The surface this nanobody covers on its target, a NIPSNAP family protein from an Acidimicrobiaceae bacterium, takes in a beta strand near the end of the chain, the loop leading into it, and a helical stretch bearing both charged and hydrophobic side chains.

Target sequence: MMTTQLRRYDIADKAGLDRLVAWFPKLIPVREKYGFSVDWAFADYEHLQFIWSVSHDGDFDAAMVEYDPSPERAEAFAGFDNPITGMKVGFVDRVV

Starting nanobody: QVQLVESGGGLVQAGGSLRLSCAASGSFKRLLSVGWYRQAPGKQRELVAAIFSGVIIYYADSVKGRFTISRDNAKNTVYLQMNSLKPGDTAVYYCNLRALVGRTGESYWGQGTQVTVSS

Predicted structure:
């Protein structure tokens, strides 16, 4: 059964959102290595938000236990100039 | 079910230092973020510093290079080291913790600790 998590980030300014958009593809293969699928990702420049969905076809929480401390995740965030000022995360149900 | 207790506030001269502590108790499924907010009289509450997802660190421009957020997982405590304090740093400082409880994130706040920086 596919488990889907929605992640919503508030972003400091337009330049910060540009940096996040440029950086984000670096994270995709790291998520995939740990069994996640990055379903979609959108940058909302009007509201300065970055919103994306990540799914797992198994035990999502168990995969997070392996992903969170991984060296690949740490490397992806190394030197990341973070523009994120807020983060809301939760599980969601797919409608379509 | 999560309680936060701040400590370490007080009166300090400009240029001085303070270390705020936020001890968390209770249980939750997964920690999402921890942070410090502040609110001066007549102003909106602002995010000062945060750790998102354990590795994503944010500082407001006004405190970069002077404040350091850290976390001691063994003590379940979040710290804010405040150096080179200025009168403009005077505010009530609030600890915030966000955690996944069941399917959604929940937000928990402490009661606040006063920081007063005199010139």

All structures here are predicted, and the binding outcomes are computed from them rather than measured. Residues are numbered sequentially along each chain, with no antibody numbering scheme. Each round makes one replacement in the working design, the best-ranked binder up to that point.

The binder's Gly102, in CDR3, only grazes the target's Phe91. Where does the G102D variant land relative to the working design in predicted binding?

Result: Far below it. The variant has no reliable modelled pose, so its contacts are unknown. Glycine may allow a bend in the loop that aspartate resists. Gly102 stays.

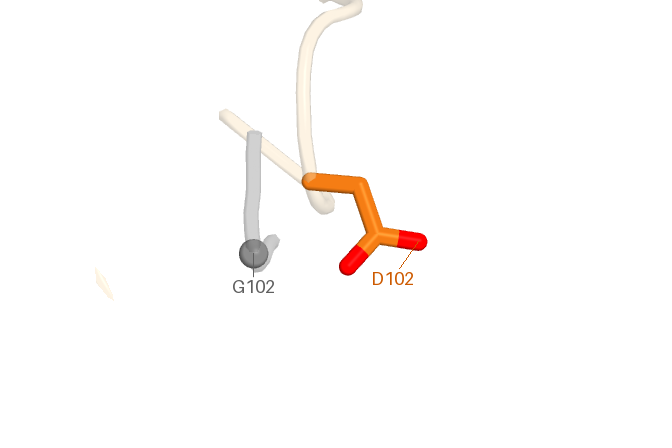
G102D laid onto the earlier design's pose, with the old side chain gray and the new one orange; target residues, blue in these close-ups, are too distant to be drawn here. The close-ups each come from a single predicted structure, whose polar contacts are dashed; some don't hold up in repeat predictions, and the text doesn't count them.

In CDR2, Val55 rests against the target's Arg73 and Phe77. Is V55A positive, negative or null for predicted affinity?

Result: Negative, most likely. The model cannot place this variant with confidence. Alanine's lone methyl group may be too small to fill the space beside those helix residues, and valine is kept.

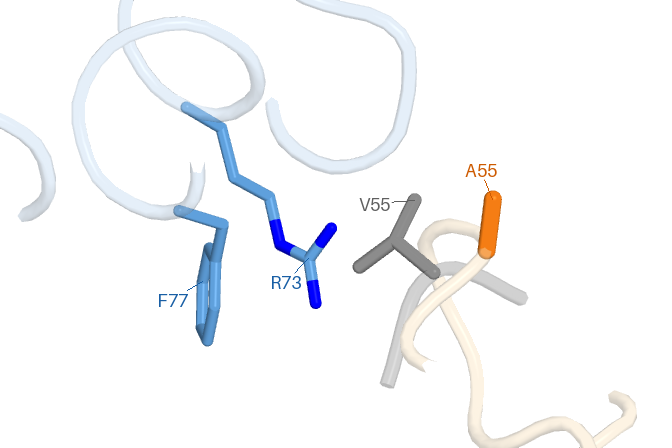
V55A with the target's Arg73 and Phe77.

Gly105, in CDR3, makes a backbone-to-backbone hydrogen bond with the target's Val89. Is G105M expected to strengthen binding?

Result: No, predicted binding gets much weaker, and no trustworthy pose emerges. Pairing backbones brings two chains very close, so there may be no room for methionine. The glycine remains.

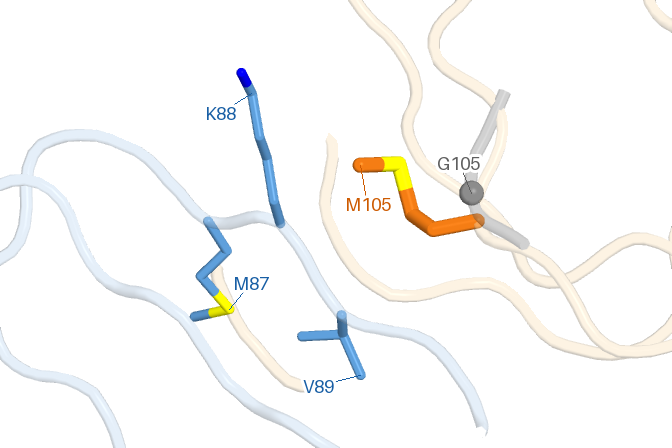
G105M with the target's Met87, Lys88 and Val89.

Lys29, in CDR1, forms a salt bridge with the target's Asp61. Say we put K29R into the binder: a predicted gain, a loss, or no real change?

Result: A gain. Arg29 keeps the salt bridge and also lies against the target's Phe91. Its broad, flat guanidinium group plausibly serves the acid and the ring at once. K29R enters the working design.

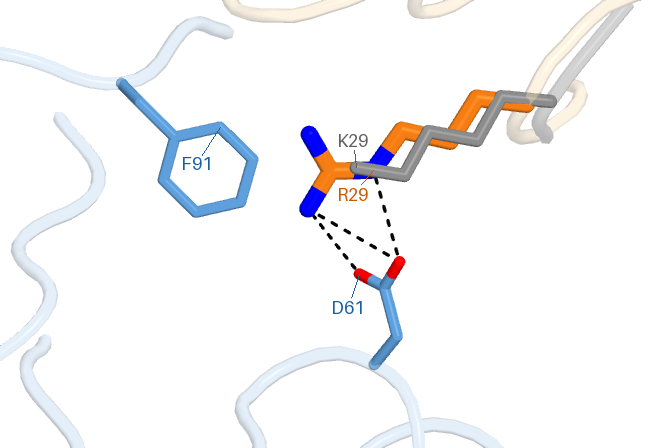
K29R with the target's Asp61 and Phe91.

Ser53, in CDR2, hydrogen-bonds to the target's Arg7 and has a backbone hydrogen bond with its Arg73. Where do the predictions place S53D relative to the working design?

Result: Far above it. Asp53 makes a salt bridge with Arg7, retains the Arg73 bond and touches the target's Met87. Elsewhere, the binder's Ile56 reaches the target's Phe80, while the binder's Arg30 comes near the like-charged Arg73. Giving this arginine-rich patch a negative partner probably accounts for the gain. S53D is carried forward.

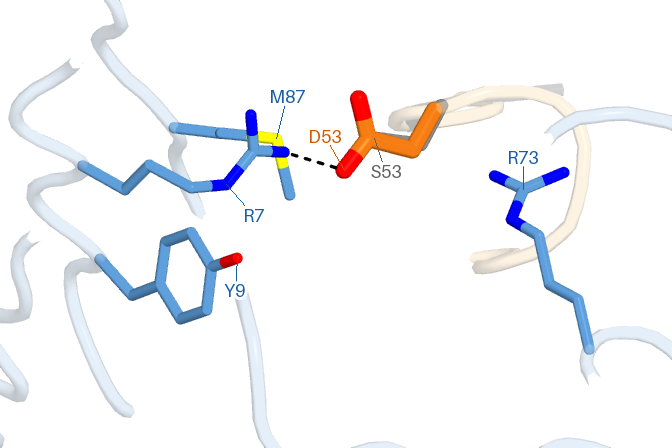
S53D with the target's Arg7, Tyr9, Arg73 and Met87.

The binder's Arg29 bridges to Asp61 and leans on Phe91 of the target. With Asp53 now present, how does the reversal R29K rate for predicted affinity?

Result: Negative, most likely. Lysine still pairs with Asp61 and sits against it, but no longer meets Phe91. That ring contact may be arginine's advantage in this design, and Arg29 stays.

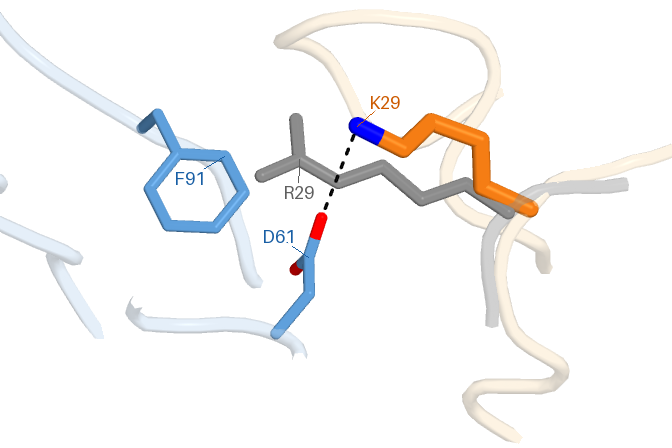
R29K with the target's Asp61 and Phe91.

Ile56, in CDR2, nestles among the target's Phe77, Phe80, Asn82 and Ile84. Does I56T strengthen binding in the model?

Result: No, modelled binding gets weaker. Threonine touches and hydrogen-bonds to Asn82 but gives up the hydrophobic neighbors, and the binder's Ile57 loses its backbone bond to Asn82. A small polar side chain seems a poor trade in this greasy spot. The replacement is dropped.

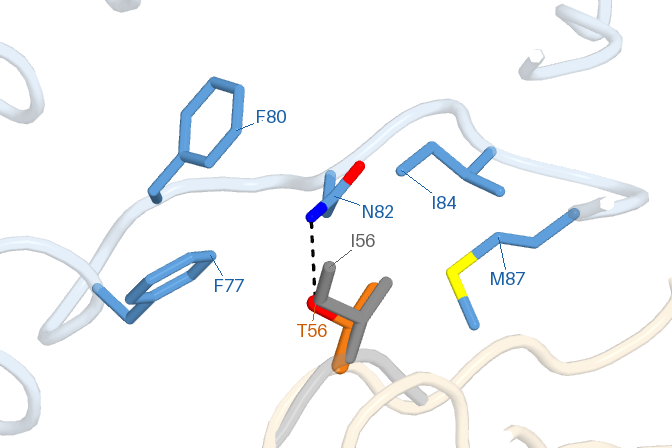
I56T with the target's Phe77, Phe80, Asn82, Ile84 and Met87.

Phe52, also in CDR2, lies along the target's Ile84, Thr85, Gly86 and Met87. Would F52L bring a predicted gain, a loss, or no real change?

Result: A loss. Leucine holds on to Ile84 alone. The binder's Arg98 gains a hydrogen bond to the Met87 backbone, but its Ile56 and Leu100 part from the target's Phe80 and Phe91, respectively. A flat ring probably covers this stretch better than a branched chain can, and Phe52 is retained.

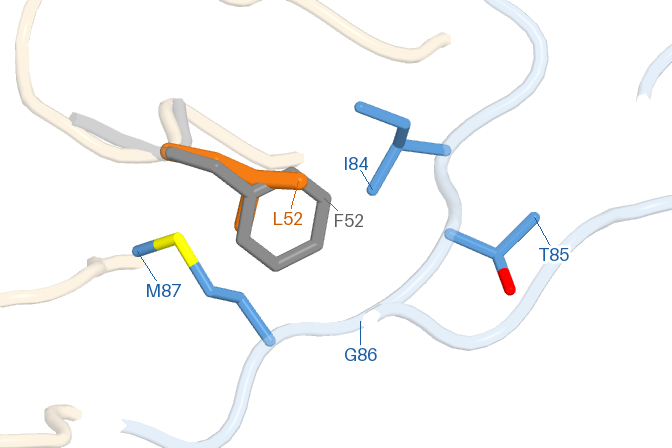
F52L with the target's Ile84, Thr85, Gly86 and Met87.

Ile57, in CDR2, engages the target through a backbone hydrogen bond to Asn82. Where does I57L land against the working design in predicted binding?

Result: On par. The bond survives, although the binder's Ile56 slips off the target's Ile84. A contact made by the main chain can be expected to tolerate so similar a side chain. The working design keeps Ile57.

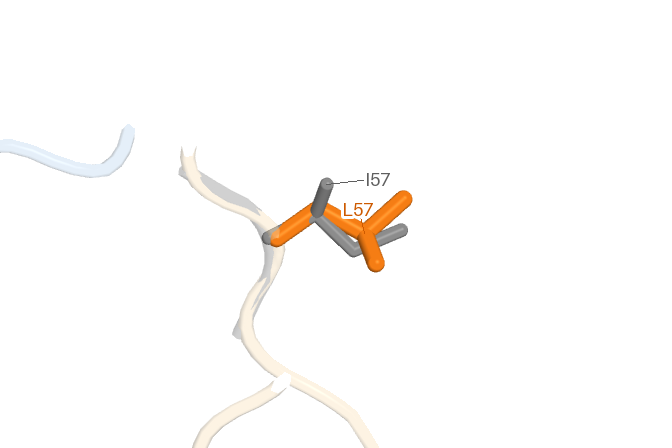
I57L, with no target residue near enough to be drawn.

Arg103, in CDR3, pairs its backbone with that of the target's Phe91, rests against the same residue and forms a salt bridge with the target's Asp93. Is R103Y positive, negative or null for computed affinity?

Result: Strongly negative, most likely. Tyrosine preserves the backbone bond and the packing at Phe91, but the salt bridge is gone. This points to the charge pair with Asp93 as an important anchor. Arg103 stays.

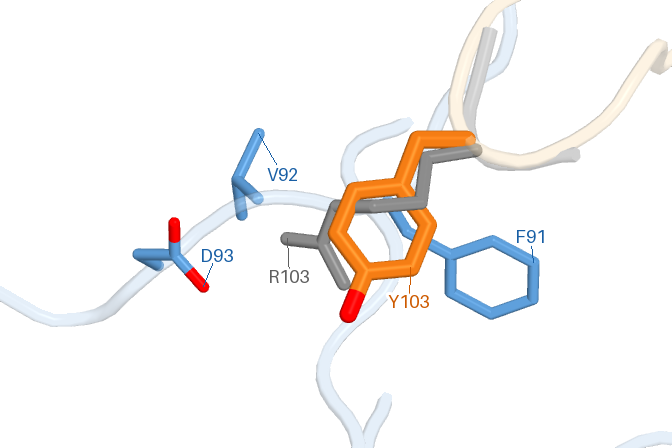
R103Y with the target's Phe91, Val92 and Asp93.

Tyr58, in CDR2, sits against the target's Thr85. Is Y58L predicted to tighten the binder's hold?

Result: No, predicted binding gets much weaker. Leucine still touches Thr85, so the contacts do not explain the drop. The ring may provide a fit or a support that leucine cannot, and tyrosine remains.

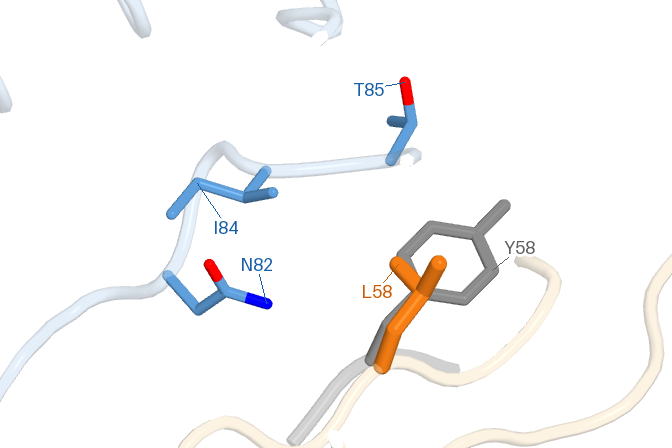
Y58L with the target's Asn82, Ile84 and Thr85.

Arg30, in CDR1, forms a salt bridge with the target's Asp68 but also lies near its positively charged Arg73. Say we introduce R30V: a gain, a loss, or no real change in modelled binding?

Result: A loss. Valine merely brushes the target's Asp61, and the binder's Ile56 loses touch with the target's Phe80. The bridge to Asp68 appears to be worth more than any relief from repulsion. Arg30 is kept.

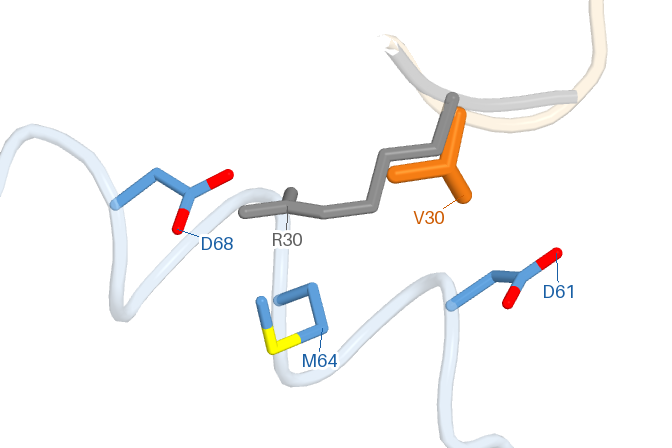
R30V with the target's Asp61, Met64 and Asp68.

The binder's Tyr58 has its contact with the target's Thr85. Where does the Y58K variant fall relative to the working design in predicted binding?

Result: Far below it. Lysine only skims the target from Asn82 to Thr85. The binder's Arg98 picks up a bond to the target's Met87 backbone, but Ile56 leaves the target's Phe80 and Ile84, and Ile57 loses its bond to Asn82. A flexible, charged chain seems unable to steady this part of CDR2 as a ring does. Tyr58 stays.

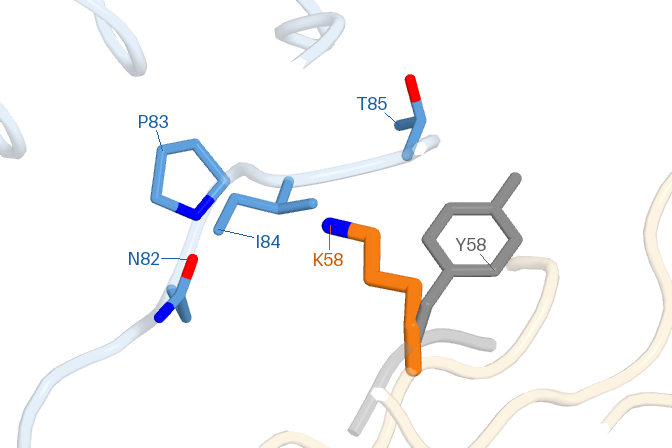
Y58K with the target's Asn82, Pro83, Ile84 and Thr85.

The binder's Ile56 is surrounded by the target's Phe77, Phe80, Asn82 and Ile84. How does I56L rate for predicted affinity: positive, negative or null?

Result: Positive, most likely. Leucine keeps Phe77, Phe80 and Asn82, though not Ile84. The binder's framework residue Leu47 settles against the target's Thr85, and Arg98 hydrogen-bonds to the target's Met87 backbone. Leucine is hydrophobic where threonine was polar, and its different branching may let the binder seat better. The Arg98 bond is unlikely to be the whole reason, since lower-ranked variants have it too. I56L joins the working design.

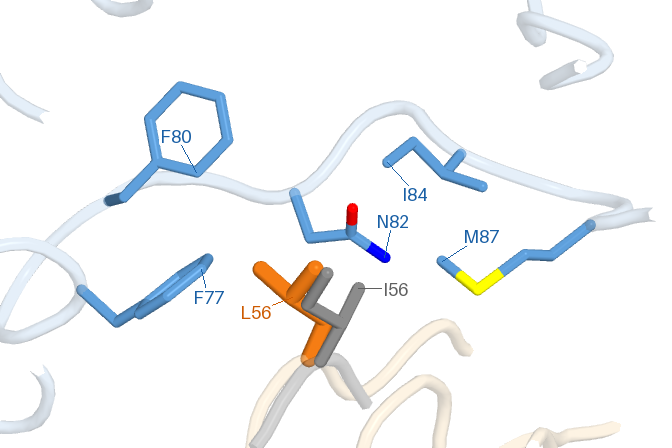
I56L with the target's Phe77, Phe80, Asn82, Ile84 and Met87.

In this updated design, Tyr58 still lies on the target's Thr85. Does Y58F strengthen predicted binding?

Result: No, predicted binding stays about the same. Phenylalanine keeps the Thr85 contact. Set beside the leucine and lysine variants, this suggests that the aromatic ring matters and the hydroxyl is dispensable. The working design is unchanged.

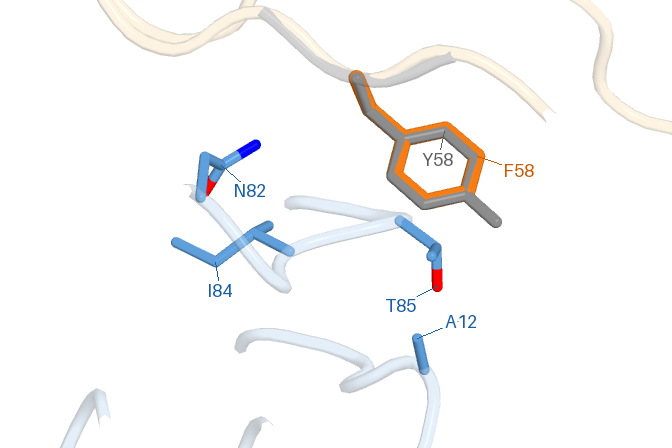
Y58F with the target's Ala12, Asn82, Ile84 and Thr85.

The binder's Val55 leans on the target's Arg73 and Phe77. With V55T, should we expect a gain, a loss, or no real change in binding?

Result: No real change is predicted. Threonine makes only glancing contact with Arg73, so the contacts do not explain why it holds up. It shares valine's size and branched shape, which alanine lacks, and these may count for more here than hydrophobicity. Val55 remains.

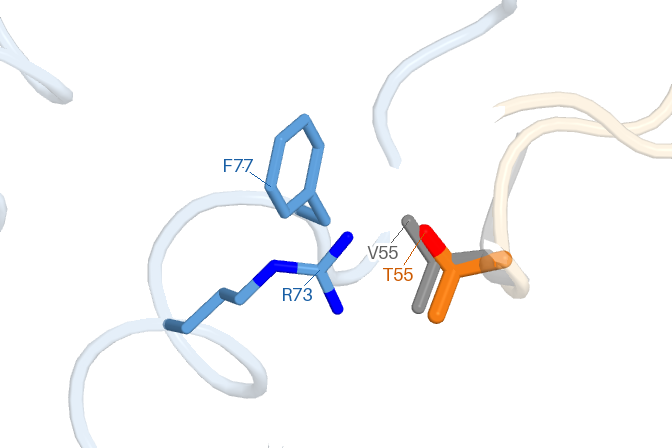
V55T with the target's Arg73 and Phe77.

The binder's Asp53 has a salt bridge with the target's Arg7, a backbone hydrogen bond with Arg73 and contact with Met87. Where does D53E land relative to the working design in computed binding?

Result: On par. Glutamate reproduces all these interactions, while the binder's Arg30 loses contact with the target's Met64. The site appears to want a negative charge and to accept either length. Asp53 is retained.

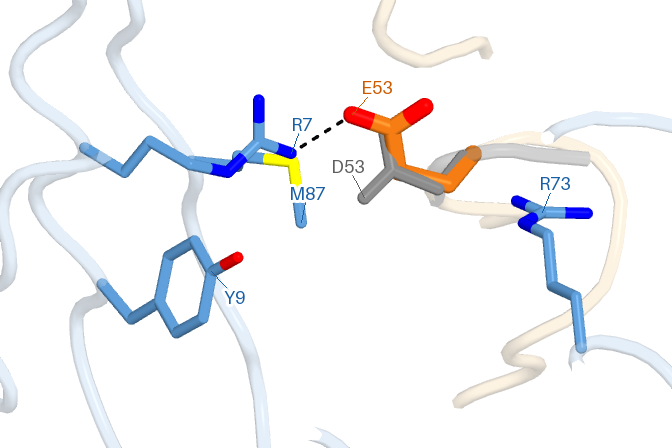
D53E with the target's Arg7, Tyr9, Arg73 and Met87.

The binder's Arg29 still pairs with the target's Asp61 and touches its Phe91. With Leu56 now in place, is R29K positive, negative or null for predicted affinity?

Result: Null, most likely. Lysine keeps the salt bridge, but neither it nor the binder's Leu100 touches Phe91. The same replacement was unfavorable before, and the contacts do not explain the difference. Arginine's advantage seems to depend on the rest of the design. Arg29 stays.

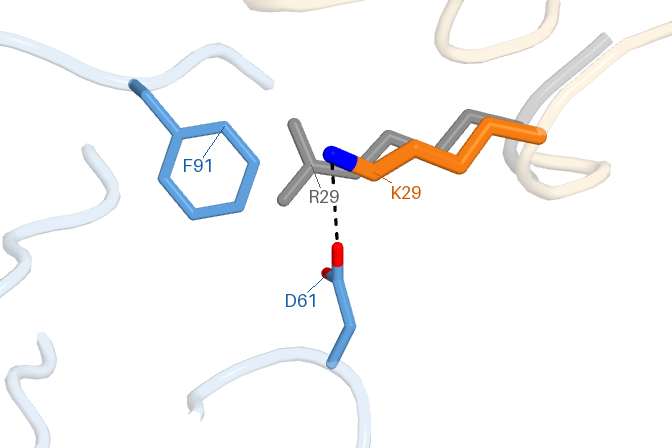
R29K in the Leu56 design, with the target's Asp61 and Phe91.

The binder's Phe52 spans the target from Ile84 to Met87. Is F52N expected to strengthen binding?

Result: No, predicted binding gets weaker. Asparagine touches Ile84 and Met87 and hydrogen-bonds to the target's Asn82, to which the binder's Leu56 also gains a backbone bond. However, the binder's Arg30, Val55 and Leu56 lose their packing against the target's Met64, Arg73 and Phe80, respectively. As with leucine, new hydrogen bonding apparently cannot make up for the ring's broad coverage. Phe52 is kept.

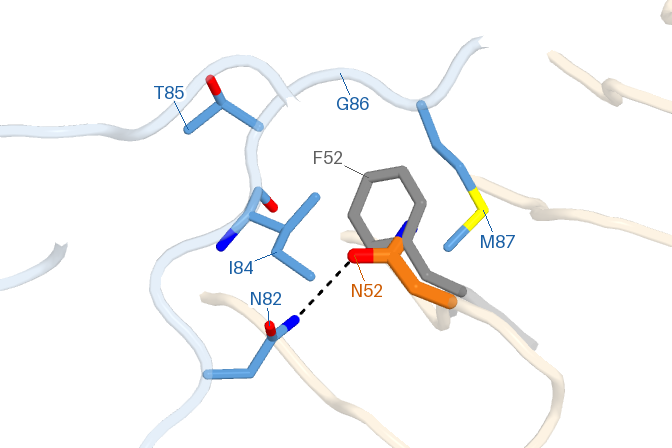
F52N with the target's Asn82, Ile84, Thr85, Gly86 and Met87.

The best design overall carries K29R, S53D and I56L. It ranks far above the starting nanobody in predicted binding, and its interface is modelled with confidence.

Final nanobody: QVQLVESGGGLVQAGGSLRLSCAASGSFRRLLSVGWYRQAPGKQRELVAAIFDGVLIYYADSVKGRFTISRDNAKNTVYLQMNSLKPGDTAVYYCNLRALVGRTGESYWGQGTQVTVSS

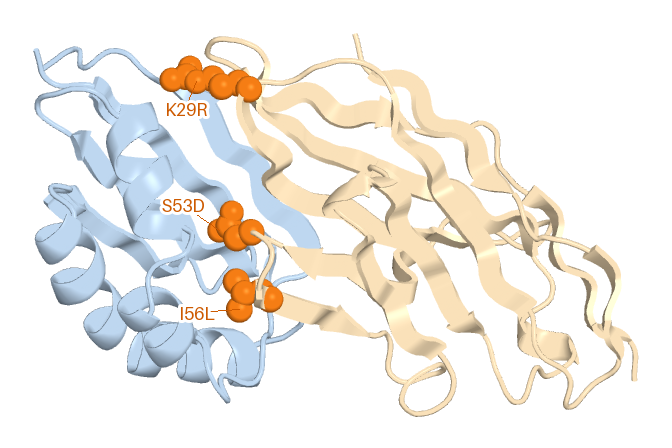
The whole final complex, with the target pale blue, the binder pale orange and the side chains that differ from the start shown as orange spheres.

What, then, does this target want from a binder? The predictions favor matching its charges. An acid at binder position 53, either aspartate or glutamate, suits the target's Arg7. Arginines at binder positions 30 and 103 suit its Asp68 and Asp93. Position 29 meets the target's Asp61 with a positive side chain, and arginine does as well as lysine or better, depending on the design.

Across CDR2, the predictions favor shape and nonpolar surface: phenylalanine at 52 over the target's Ile84 to Met87, an aromatic ring at 58 against Thr85, leucine at 56 beside Phe77 and Phe80, and a valine-sized branched residue at 55. Position 57 binds through its backbone and accepts isoleucine or leucine. In CDR3, whose backbone pairs with the target's Val89 and Phe91, they favor leaving the glycines at 102 and 105, though only one alternative was tried for each.

The changes they disfavor are adding bulk or charge at those glycines, removing the rings at 52 and 58, shrinking 55 to alanine, trading the hydrophobic packing at 56 for a hydrogen bond, and giving up the salt bridges at 30 and 103.